# Fitting a nanobody to a tRNA-binding domain

How does a binder cover a patch of nonpolar side chains while accommodating the charges and backbone groups among them? Hydrocarbon is favorable to bury, but a polar group taken out of water needs a new partner. This site, on the tRNA-binding domain of methionine--tRNA ligase from Parabacteroides distasonis, presents both kinds of chemistry on its strands and loops.

Target sequence: DFMKLDIRVGTVLECVKVPKADKLLQFRIDDGLEKRTIVSGIAQHYKPEELVGKQVCFIANLAPRKLKGIVSEGMILSAENFDGKLAVITPEKEVKPGSEVK

Starting nanobody (VHH): QVQLVESGGGLVQAGGSLRLSCAASGYTSSVIAIGWFRQAPGKEREGVAAMILSDDYPLYADSVKGRFTISRDKGKNTVYLQMDSLKPEDTATYYCAALNLLLGKSDFTQWGQGTQVTVSS

Co-folded model of the target and the binder:
């Protein structure tokens, strides 16, 4: 049930900094069905231009939540070591948006 | 590989509290979530709570919402489960588990040994 995370690949269509929120990036993601908005706290690790056009792994089945007035419809996955270094998780080869991570 | 060690279980009266700890060691950088599961005798293991580590984002089973809180201490590589307002039906062996994408899976595949929680009426 809730422990069955639906992890998919999506393509970053747009990425911008969230005004007055130094740590947040707002993403528009092609999820294979529609475009969804995800807000992620990785702005201190990435500039928006690095991410547009990349594919990322994201959790598709989280309840939406509001962050700085923006409804976030998922969570972009990253690898983080315990000293705070962070990298988004991306497929090694391009796949169709919406592809399941198994 | 990541190693997970649970601690903090014990016997407590209904309405009481316990805090469980899950200490993680080894190669933790590819772990994207730590979950707590429980299994009572004769029942299937069920998920209780999880934390998605990139945002410290908590998830809870409906049966524990408002009573249990998951948190972590990055400096100690430890995830905690604070269990308040305990009920006899919370009695179970509690396991922590890791979702580790290096293993090519989107399910929890690495498990601790478990710690017993017994709630008396």
């Amino acid at each position: 049930d809730f422990m069955k995370l639906d992890i998919r690949v999506g393509t970053v269509l747009e990425c911008v900094k969230v005004p007055k929120a130094d740590k947040l990036l707002q993403f528009r993601i092609d999820d294979g069905l529609e475009k969804r908005t995800i807000v992620s706290g990785i702005a201190q690790h990435y500039k928006p231009e690095e991410l547009v056009g990349k594919q990322v792994c994201f959790i598709a089945n989280l309840a939406p939540r509001k962050l700085k007035g923006i409804v976030s419809e998922g969570m972009i996955l990253s690898a983080e070591n315990f000293d705070g270094k962070l990298a988004v998780i991306t497929p090694e080869k391009e796949v169709k948006p919406g592809s399941e991570v198994k | 590989q990541v190693q997970l060690v649970e601690s903090g279980g014990g016997l407590v009266q209904a309405g009481g509290s316990l805090r469980l700890s899950c200490a993680a060691s080894g190669y933790t950088s590819s772990v994207i979530a730590i979950g707590w599961f429980r299994q009572a005798p004769g029942k299937e293991r069920e998920g209780v709570a999880a934390m998605i580590l990139s945002d410290d984002y908590p998830l809870y089973a409906d049966s524990v919402k408002g009573r249990f809180t998951i948190s972590r201490d990055k400096g100690k590589n430890t995830v905690y489960l604070q269990m308040d307002s305990l009920k006899p039906e919370d009695t179970a062996t509690y396991y922590c588990a890791a979702l580790n994408l290096l293993l090519g899976k989107s399910d929890f595949t690495q498990w601790g040994q478990g710690t017993q929680v017994t709630v008396s009426s």

Numbering runs sequentially along each chain rather than by an antibody scheme. All structures and outcomes here are computed predictions, not laboratory measurements.

Of the binder's three recognition loops, CDR1 initially lies against target L77, E80 and F82, and CDR2 covers target M3, I59, L62, R65 and M75. CDR3 reaches target M3, L5, I7, I89 and V101, and several framework residues add contacts. Each variant is made from, and compared with, the best design so far, called the parent sequence.

## 1. L99->V and G104->Q

Together, L99->V and G104->Q in CDR3 are expected to weaken binding. In the parent, binder L99 rests on target L5, while binder G104 grazes target K102. The variant cannot be placed reliably, so its contacts are unknown. Valine has less reach than leucine and glutamine less backbone freedom than glycine, and either could matter. The parent sequence stays.

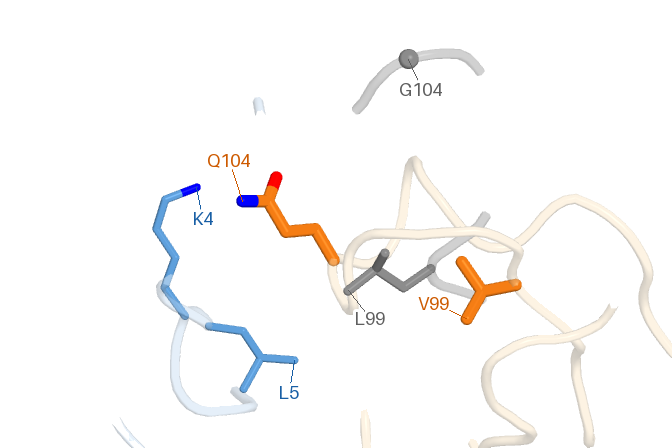
L99->V and G104->Q near target K4 and L5, with old side chains in gray, new ones in orange and target residues in blue. The close-ups each come from a single predicted structure, whose polar contacts are dashed; only those that persist from model to model count as bonds in the text.

## 2. L101->R

The short version for L101->R: likely much worse binding. This CDR3 leucine lies against target I89, and with arginine no dependable binding arrangement emerges. A plausible reason is the cost of bringing a long, charged side chain onto a nonpolar surface. Leucine is retained.

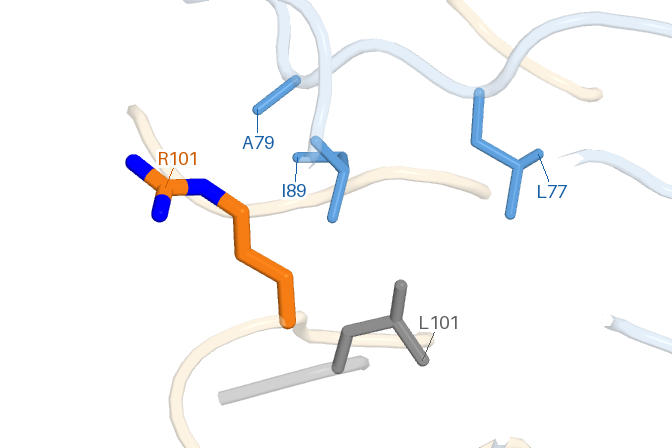
L101->R with target L77, A79 and I89.

## 3. A50->M

In comparison to the parent sequence, the binder carrying A50->M shows a predicted gain in affinity. Alanine at this CDR2 position touches target M3, whereas methionine reaches both M3 and L5. The longer, flexible side chain probably fills nonpolar space, which appears to outweigh a lost backbone hydrogen bond between binder S29 and target E80. M50 is carried forward.

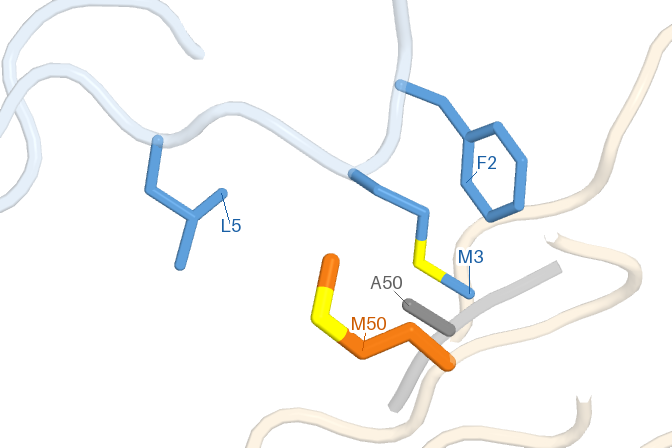
A50->M with target F2, M3 and L5.

## 4. K105->G

K105->G is expected to improve binding. Both lysine and glycine at this CDR3 position only brush target K102, so the local contacts do not explain the gain. Removing a positive charge near another lysine may help, as may a more pliable loop. Elsewhere, binder I52 gains contact with target L5. G105 joins the parent sequence.

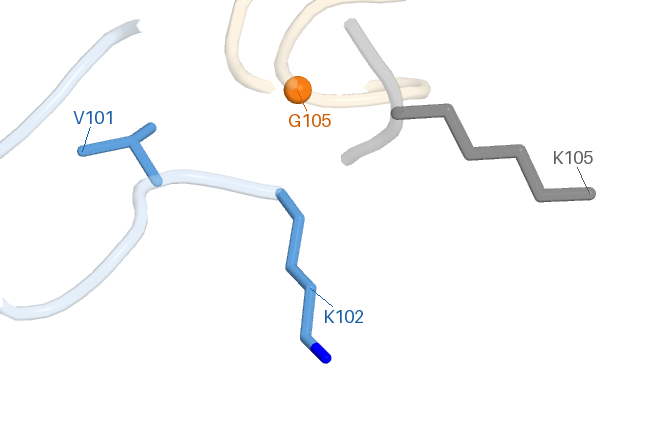
K105->G beside target V101 and K102.

## 5. S54->T and S106->G

The short version for S54->T with S106->G: likely better binding. In CDR2, threonine keeps the serine's contact with target M75 but loses its hydrogen bond to the backbone of target S78. In CDR3, a hydrogen bond from S106 to target K4 gives way to one between the backbones of G106 and target L5, and binder L101 gains contact with target I7.

Glycine may let the loop settle closer, although neither substitution is tested alone. Both are carried forward.

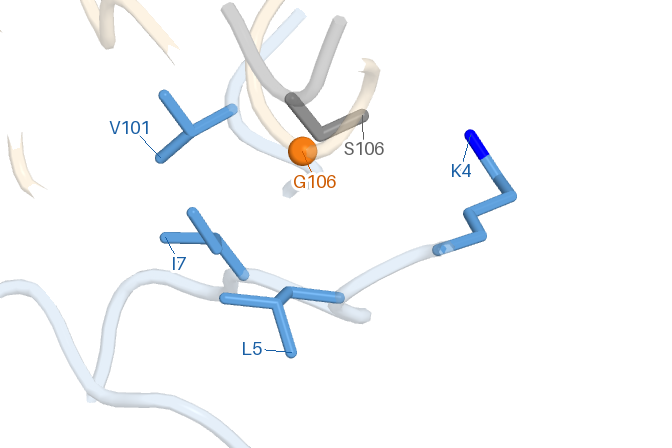
S106->G with target K4, L5, I7 and V101.

## 6. F108->Y

Compared with the parent sequence, the binder carrying F108->Y shows essentially no change in predicted affinity. Either aromatic ring at this CDR3 position lies against target M3, and the added hydroxyl seems to bring neither a useful bond nor a penalty. The parent keeps F108.

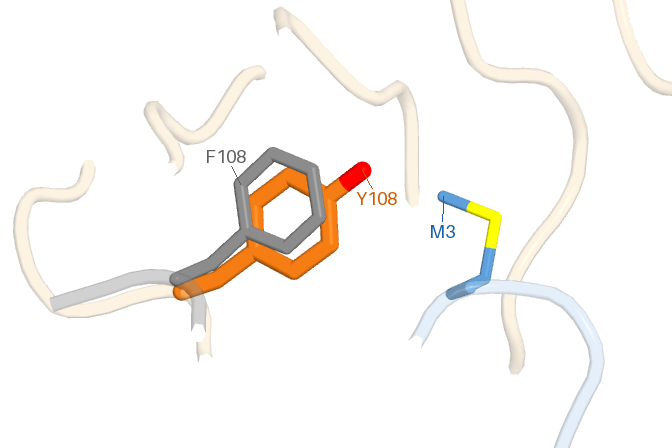
F108->Y beside target M3.

## 7. G106->W

G106->W is expected to weaken binding sharply. Tryptophan spreads from CDR3 across target I7, L77, V101 and K102 and hydrogen bonds to the V101 backbone. However, the glycine's backbone bond to target L5 disappears, binder L99 leaves target L5, and binder L101 leaves target I7. The large ring apparently makes its contacts by displacing more valuable ones. G106 stays.

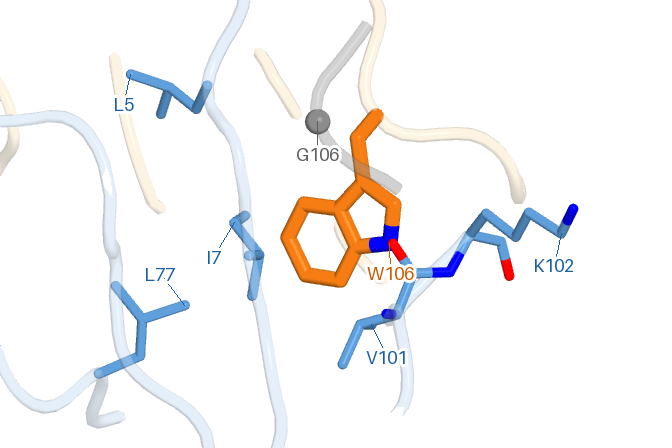
G106->W with target L5, I7, L77, V101 and K102.

## 8. L99->Y and F108->P

The short version for L99->Y with F108->P, both in CDR3: likely no change in binding. Tyrosine preserves the leucine's contact with target L5, adds contact with target M3 and hydrogen bonds to the M3 backbone. Proline gives up most of the phenylalanine's contact with that same methionine. A gain may offset a loss, or both effects may be small. Neither substitution is kept.

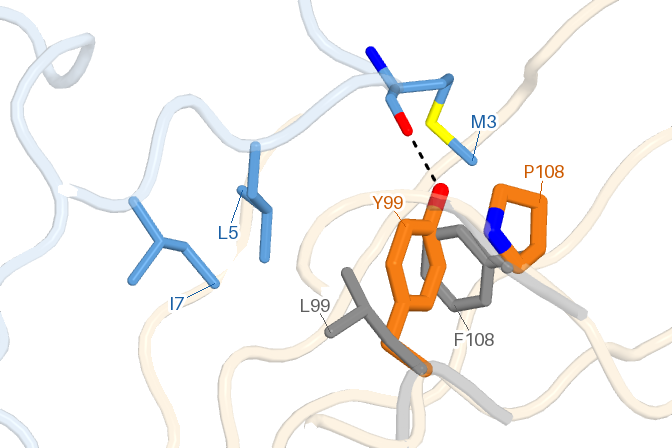
L99->Y and F108->P with target M3, L5 and I7.

## 9. I32->V

Relative to the parent sequence, the binder carrying I32->V shows about the same computed affinity. Both branched side chains at this CDR1 position meet target L77, suggesting that the extra carbon of isoleucine contributes little. I32 remains in the parent.

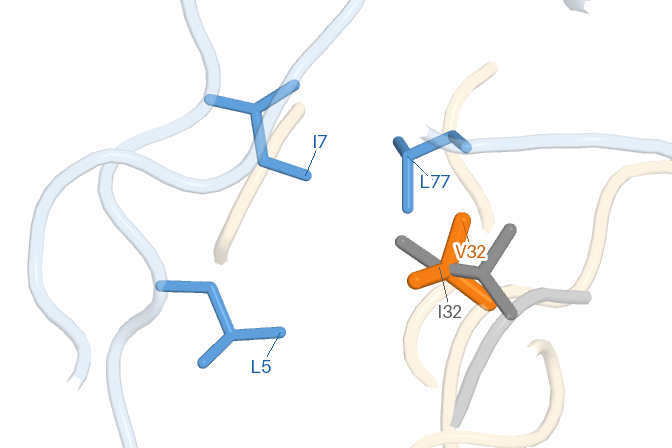
I32->V near target L5, I7 and L77.

## 10. S29->L and I52->Y

The pair S29->L and I52->Y is expected to weaken binding greatly. In the parent, S29 of CDR1 hardly reaches target A79, while I52 of CDR2 nestles among target L5, I59, L62 and M75. The variant has no trustworthy position on the target. Tyrosine may be too bulky and polar for that cluster, but the pairing leaves the cause unsettled. Both substitutions are dropped.

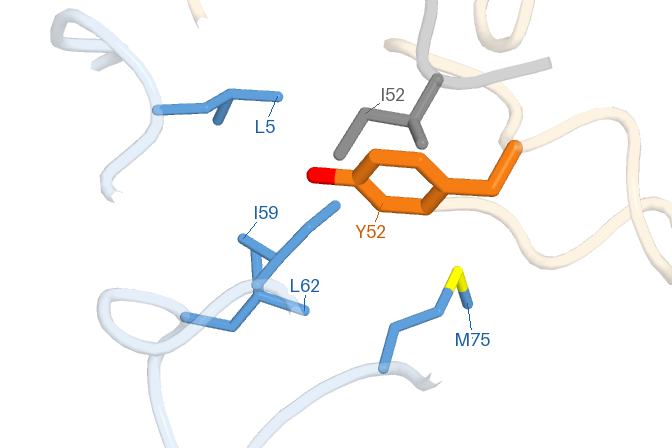
I52->Y with target L5, I59, L62 and M75.

## 11. L101->A

The short version for L101->A: likely worse binding. By now this CDR3 leucine touches target I7, L77, I89 and V101, whereas alanine holds no consistent contact. A methyl group is presumably too short to reach into this hydrophobic patch. L101 stays.

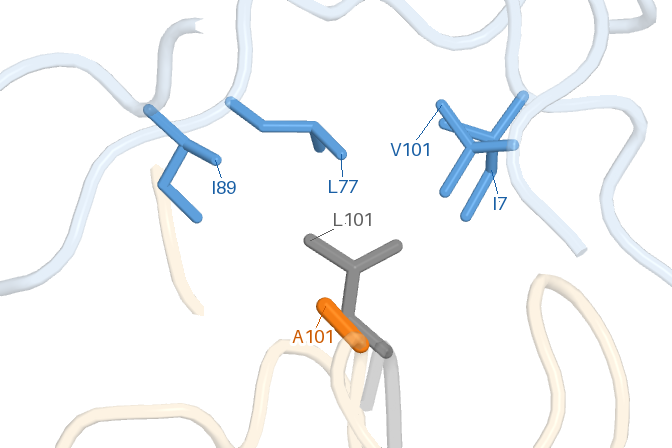
L101->A with target I7, L77, I89 and V101.

## 12. G105->W

In comparison to the parent sequence, the binder carrying G105->W shows a large predicted loss of affinity. Tryptophan presses against target I7, V101 and K102, which glycine only skims. Meanwhile, binder L101 loses target I7, and binder G106 loses its backbone bond to target L5. As at position 106, bulk seems to disturb the seating of CDR3. Glycine is retained.

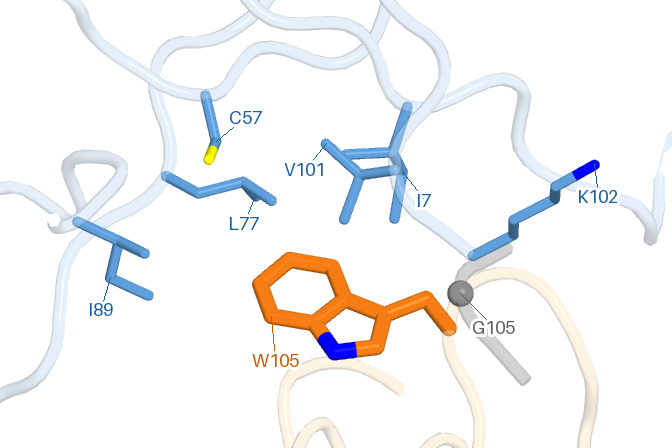
G105->W with target residues including I7, V101 and K102.

## 13. Y57->P

Y57->P is expected to weaken binding severely. The CDR2 tyrosine covers target L62, R65 and M75. Proline instead touches target L67 and hydrogen bonds through its backbone to target R65, and the whole binder shifts. Binder M50, I52 and A61 lose target M3, L62 and F2, respectively, while binder Y27, M50 and T54 pick up target F82, F2 and S78.

Losing the broad ring and constraining the backbone could both contribute. Y57 stays.

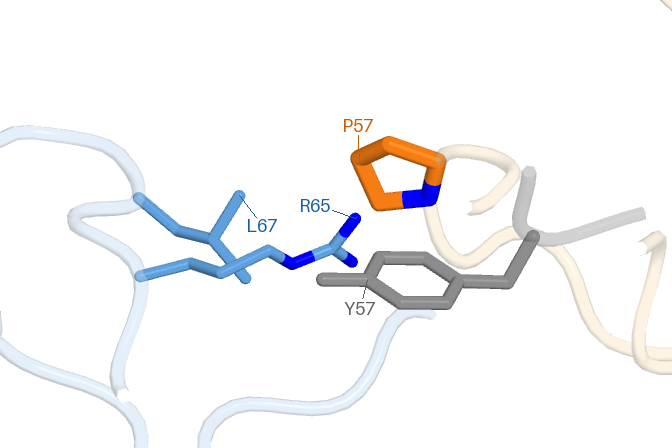
Y57->P near target R65 and L67, with the old binder superimposed on the new pose.

## 14. Y57->V and L99->F

The short version for Y57->V with L99->F: likely much worse binding. In CDR2, valine keeps target M75 but loses L62 and R65. In CDR3, phenylalanine touches target I7 as well as L5, while binder G106 loses its backbone bond to target L5. The result fits a need for the ring at position 57, though disruption of CDR3 could also account for it. The parent is unchanged.

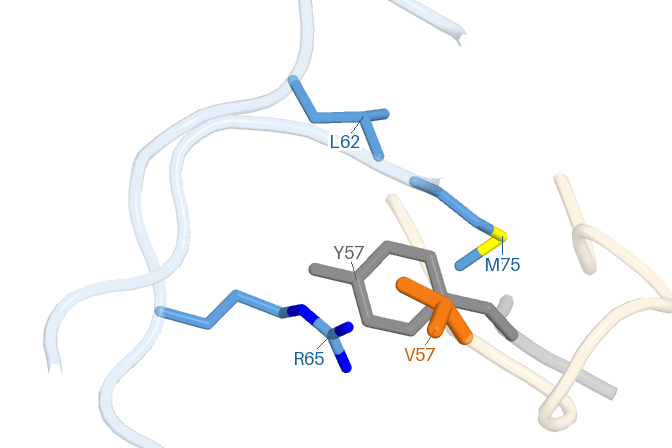
Y57->V with target L62, R65 and M75.

## 15. S29->L and L59->F

Against the parent sequence, the binder carrying S29->L and L59->F shows a modelled loss of affinity. CDR1 position 29 remains peripheral, with leucine grazing target A79 and E80. In CDR2, L59 touches target F2, and phenylalanine adds target L62. Binder M50 also gains target F2. These added contacts do not explain the loss, and neither substitution is kept.

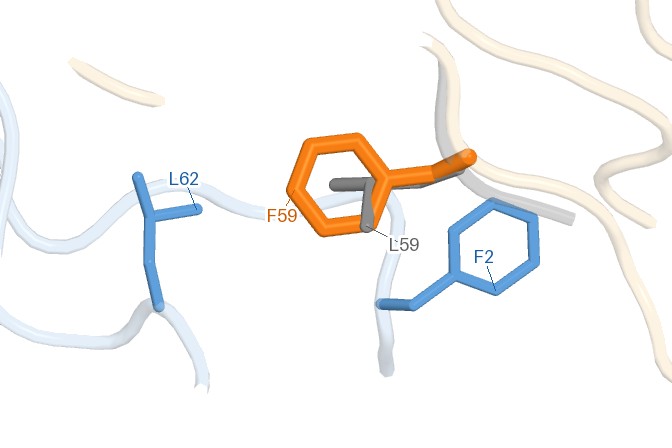
L59->F with target F2 and L62.

## 16. I32->L and G105->K

Combining I32->L with G105->K is expected to weaken binding. In CDR1, leucine keeps target L77 and adds L5 and I59. The restored CDR3 lysine lies against target K102 and hydrogen bonds through its backbone to target K4, but binder L101 loses target I7. Variant 4 makes lysine a reasonable suspect, while the effect of I32->L alone is unknown. The parent sequence stands.

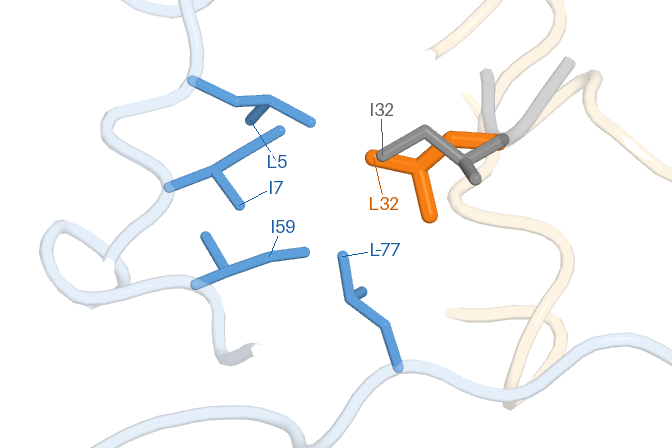
I32->L with target L5, I7, I59 and L77.

## 17. M50->A

The short version for M50->A: likely worse binding. Methionine spans target M3 and L5, whereas alanine now touches only target F2. This reversal of variant 3 supports the idea that nonpolar reach from this CDR2 position still matters after the changes to CDR3. M50 stays.

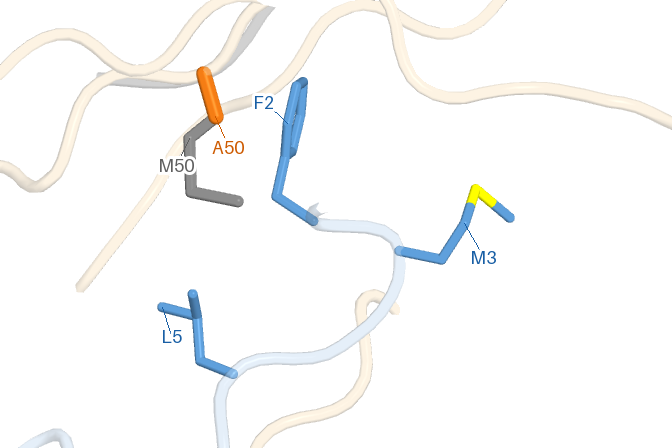
M50->A with target F2, M3 and L5.

## 18. L101->S

Compared with the parent sequence, the binder carrying L101->S shows a predicted loss of affinity. Of the leucine's partners, target I7, L77, I89 and V101, serine retains only a faint contact with I89. Like alanine, it probably leaves this patch poorly covered by CDR3. Leucine is retained.

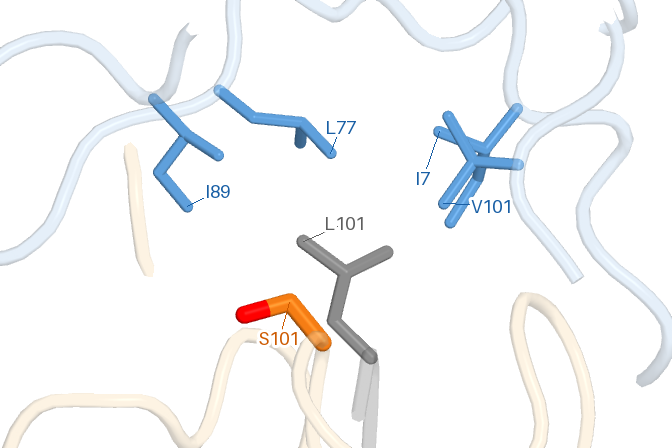
L101->S with target I7, L77, I89 and V101.

## What this target asks of a binder

The best design overall carries A50->M, S54->T, K105->G and S106->G. It is predicted to bind far better than the starting nanobody, with moderate confidence in the modelled interface.

Final sequence: QVQLVESGGGLVQAGGSLRLSCAASGYTSSVIAIGWFRQAPGKEREGVAMMILTDDYPLYADSVKGRFTISRDKGKNTVYLQMDSLKPEDTATYYCAALNLLLGGGDFTQWGQGTQVTVSS

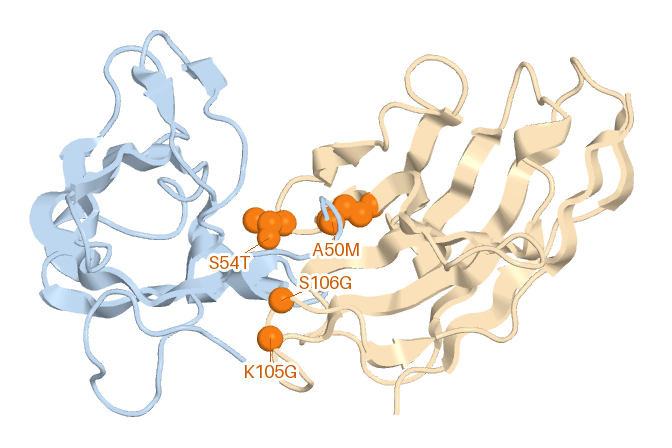
The whole final complex, with the target in pale blue, the binder in pale orange and side chains that differ from the start as orange spheres.

The predictions favor well-fitted nonpolar side chains in three areas. Around target F2, M3 and L5, they prefer methionine to alanine at binder position 50, supported by binder F37, L59, A61, L99 and F108. Around target I59, L62 and M75, they favor keeping the binder's aliphatic I52 and aromatic Y57, although I52 is changed only as part of a pair. Against target I7, L77, I89 and V101, they favor leucine at binder position 101 over alanine, serine or arginine. Two salt bridges accompany this packing, binder D55 with target R65 and binder D107 with target K4, but their contribution is untested.

At binder positions 105 and 106, the predictions favor the glycine pair, which seems to leave room for binder L101 to meet target I7 and for the loop backbone to bond with target L5. The conservative changes I32->V and F108->Y appear tolerated. The changes to avoid are shrinking binder M50, shortening or charging L101, replacing Y57 with proline, and placing tryptophan at 105 or 106, where new contacts come at the expense of neighboring ones.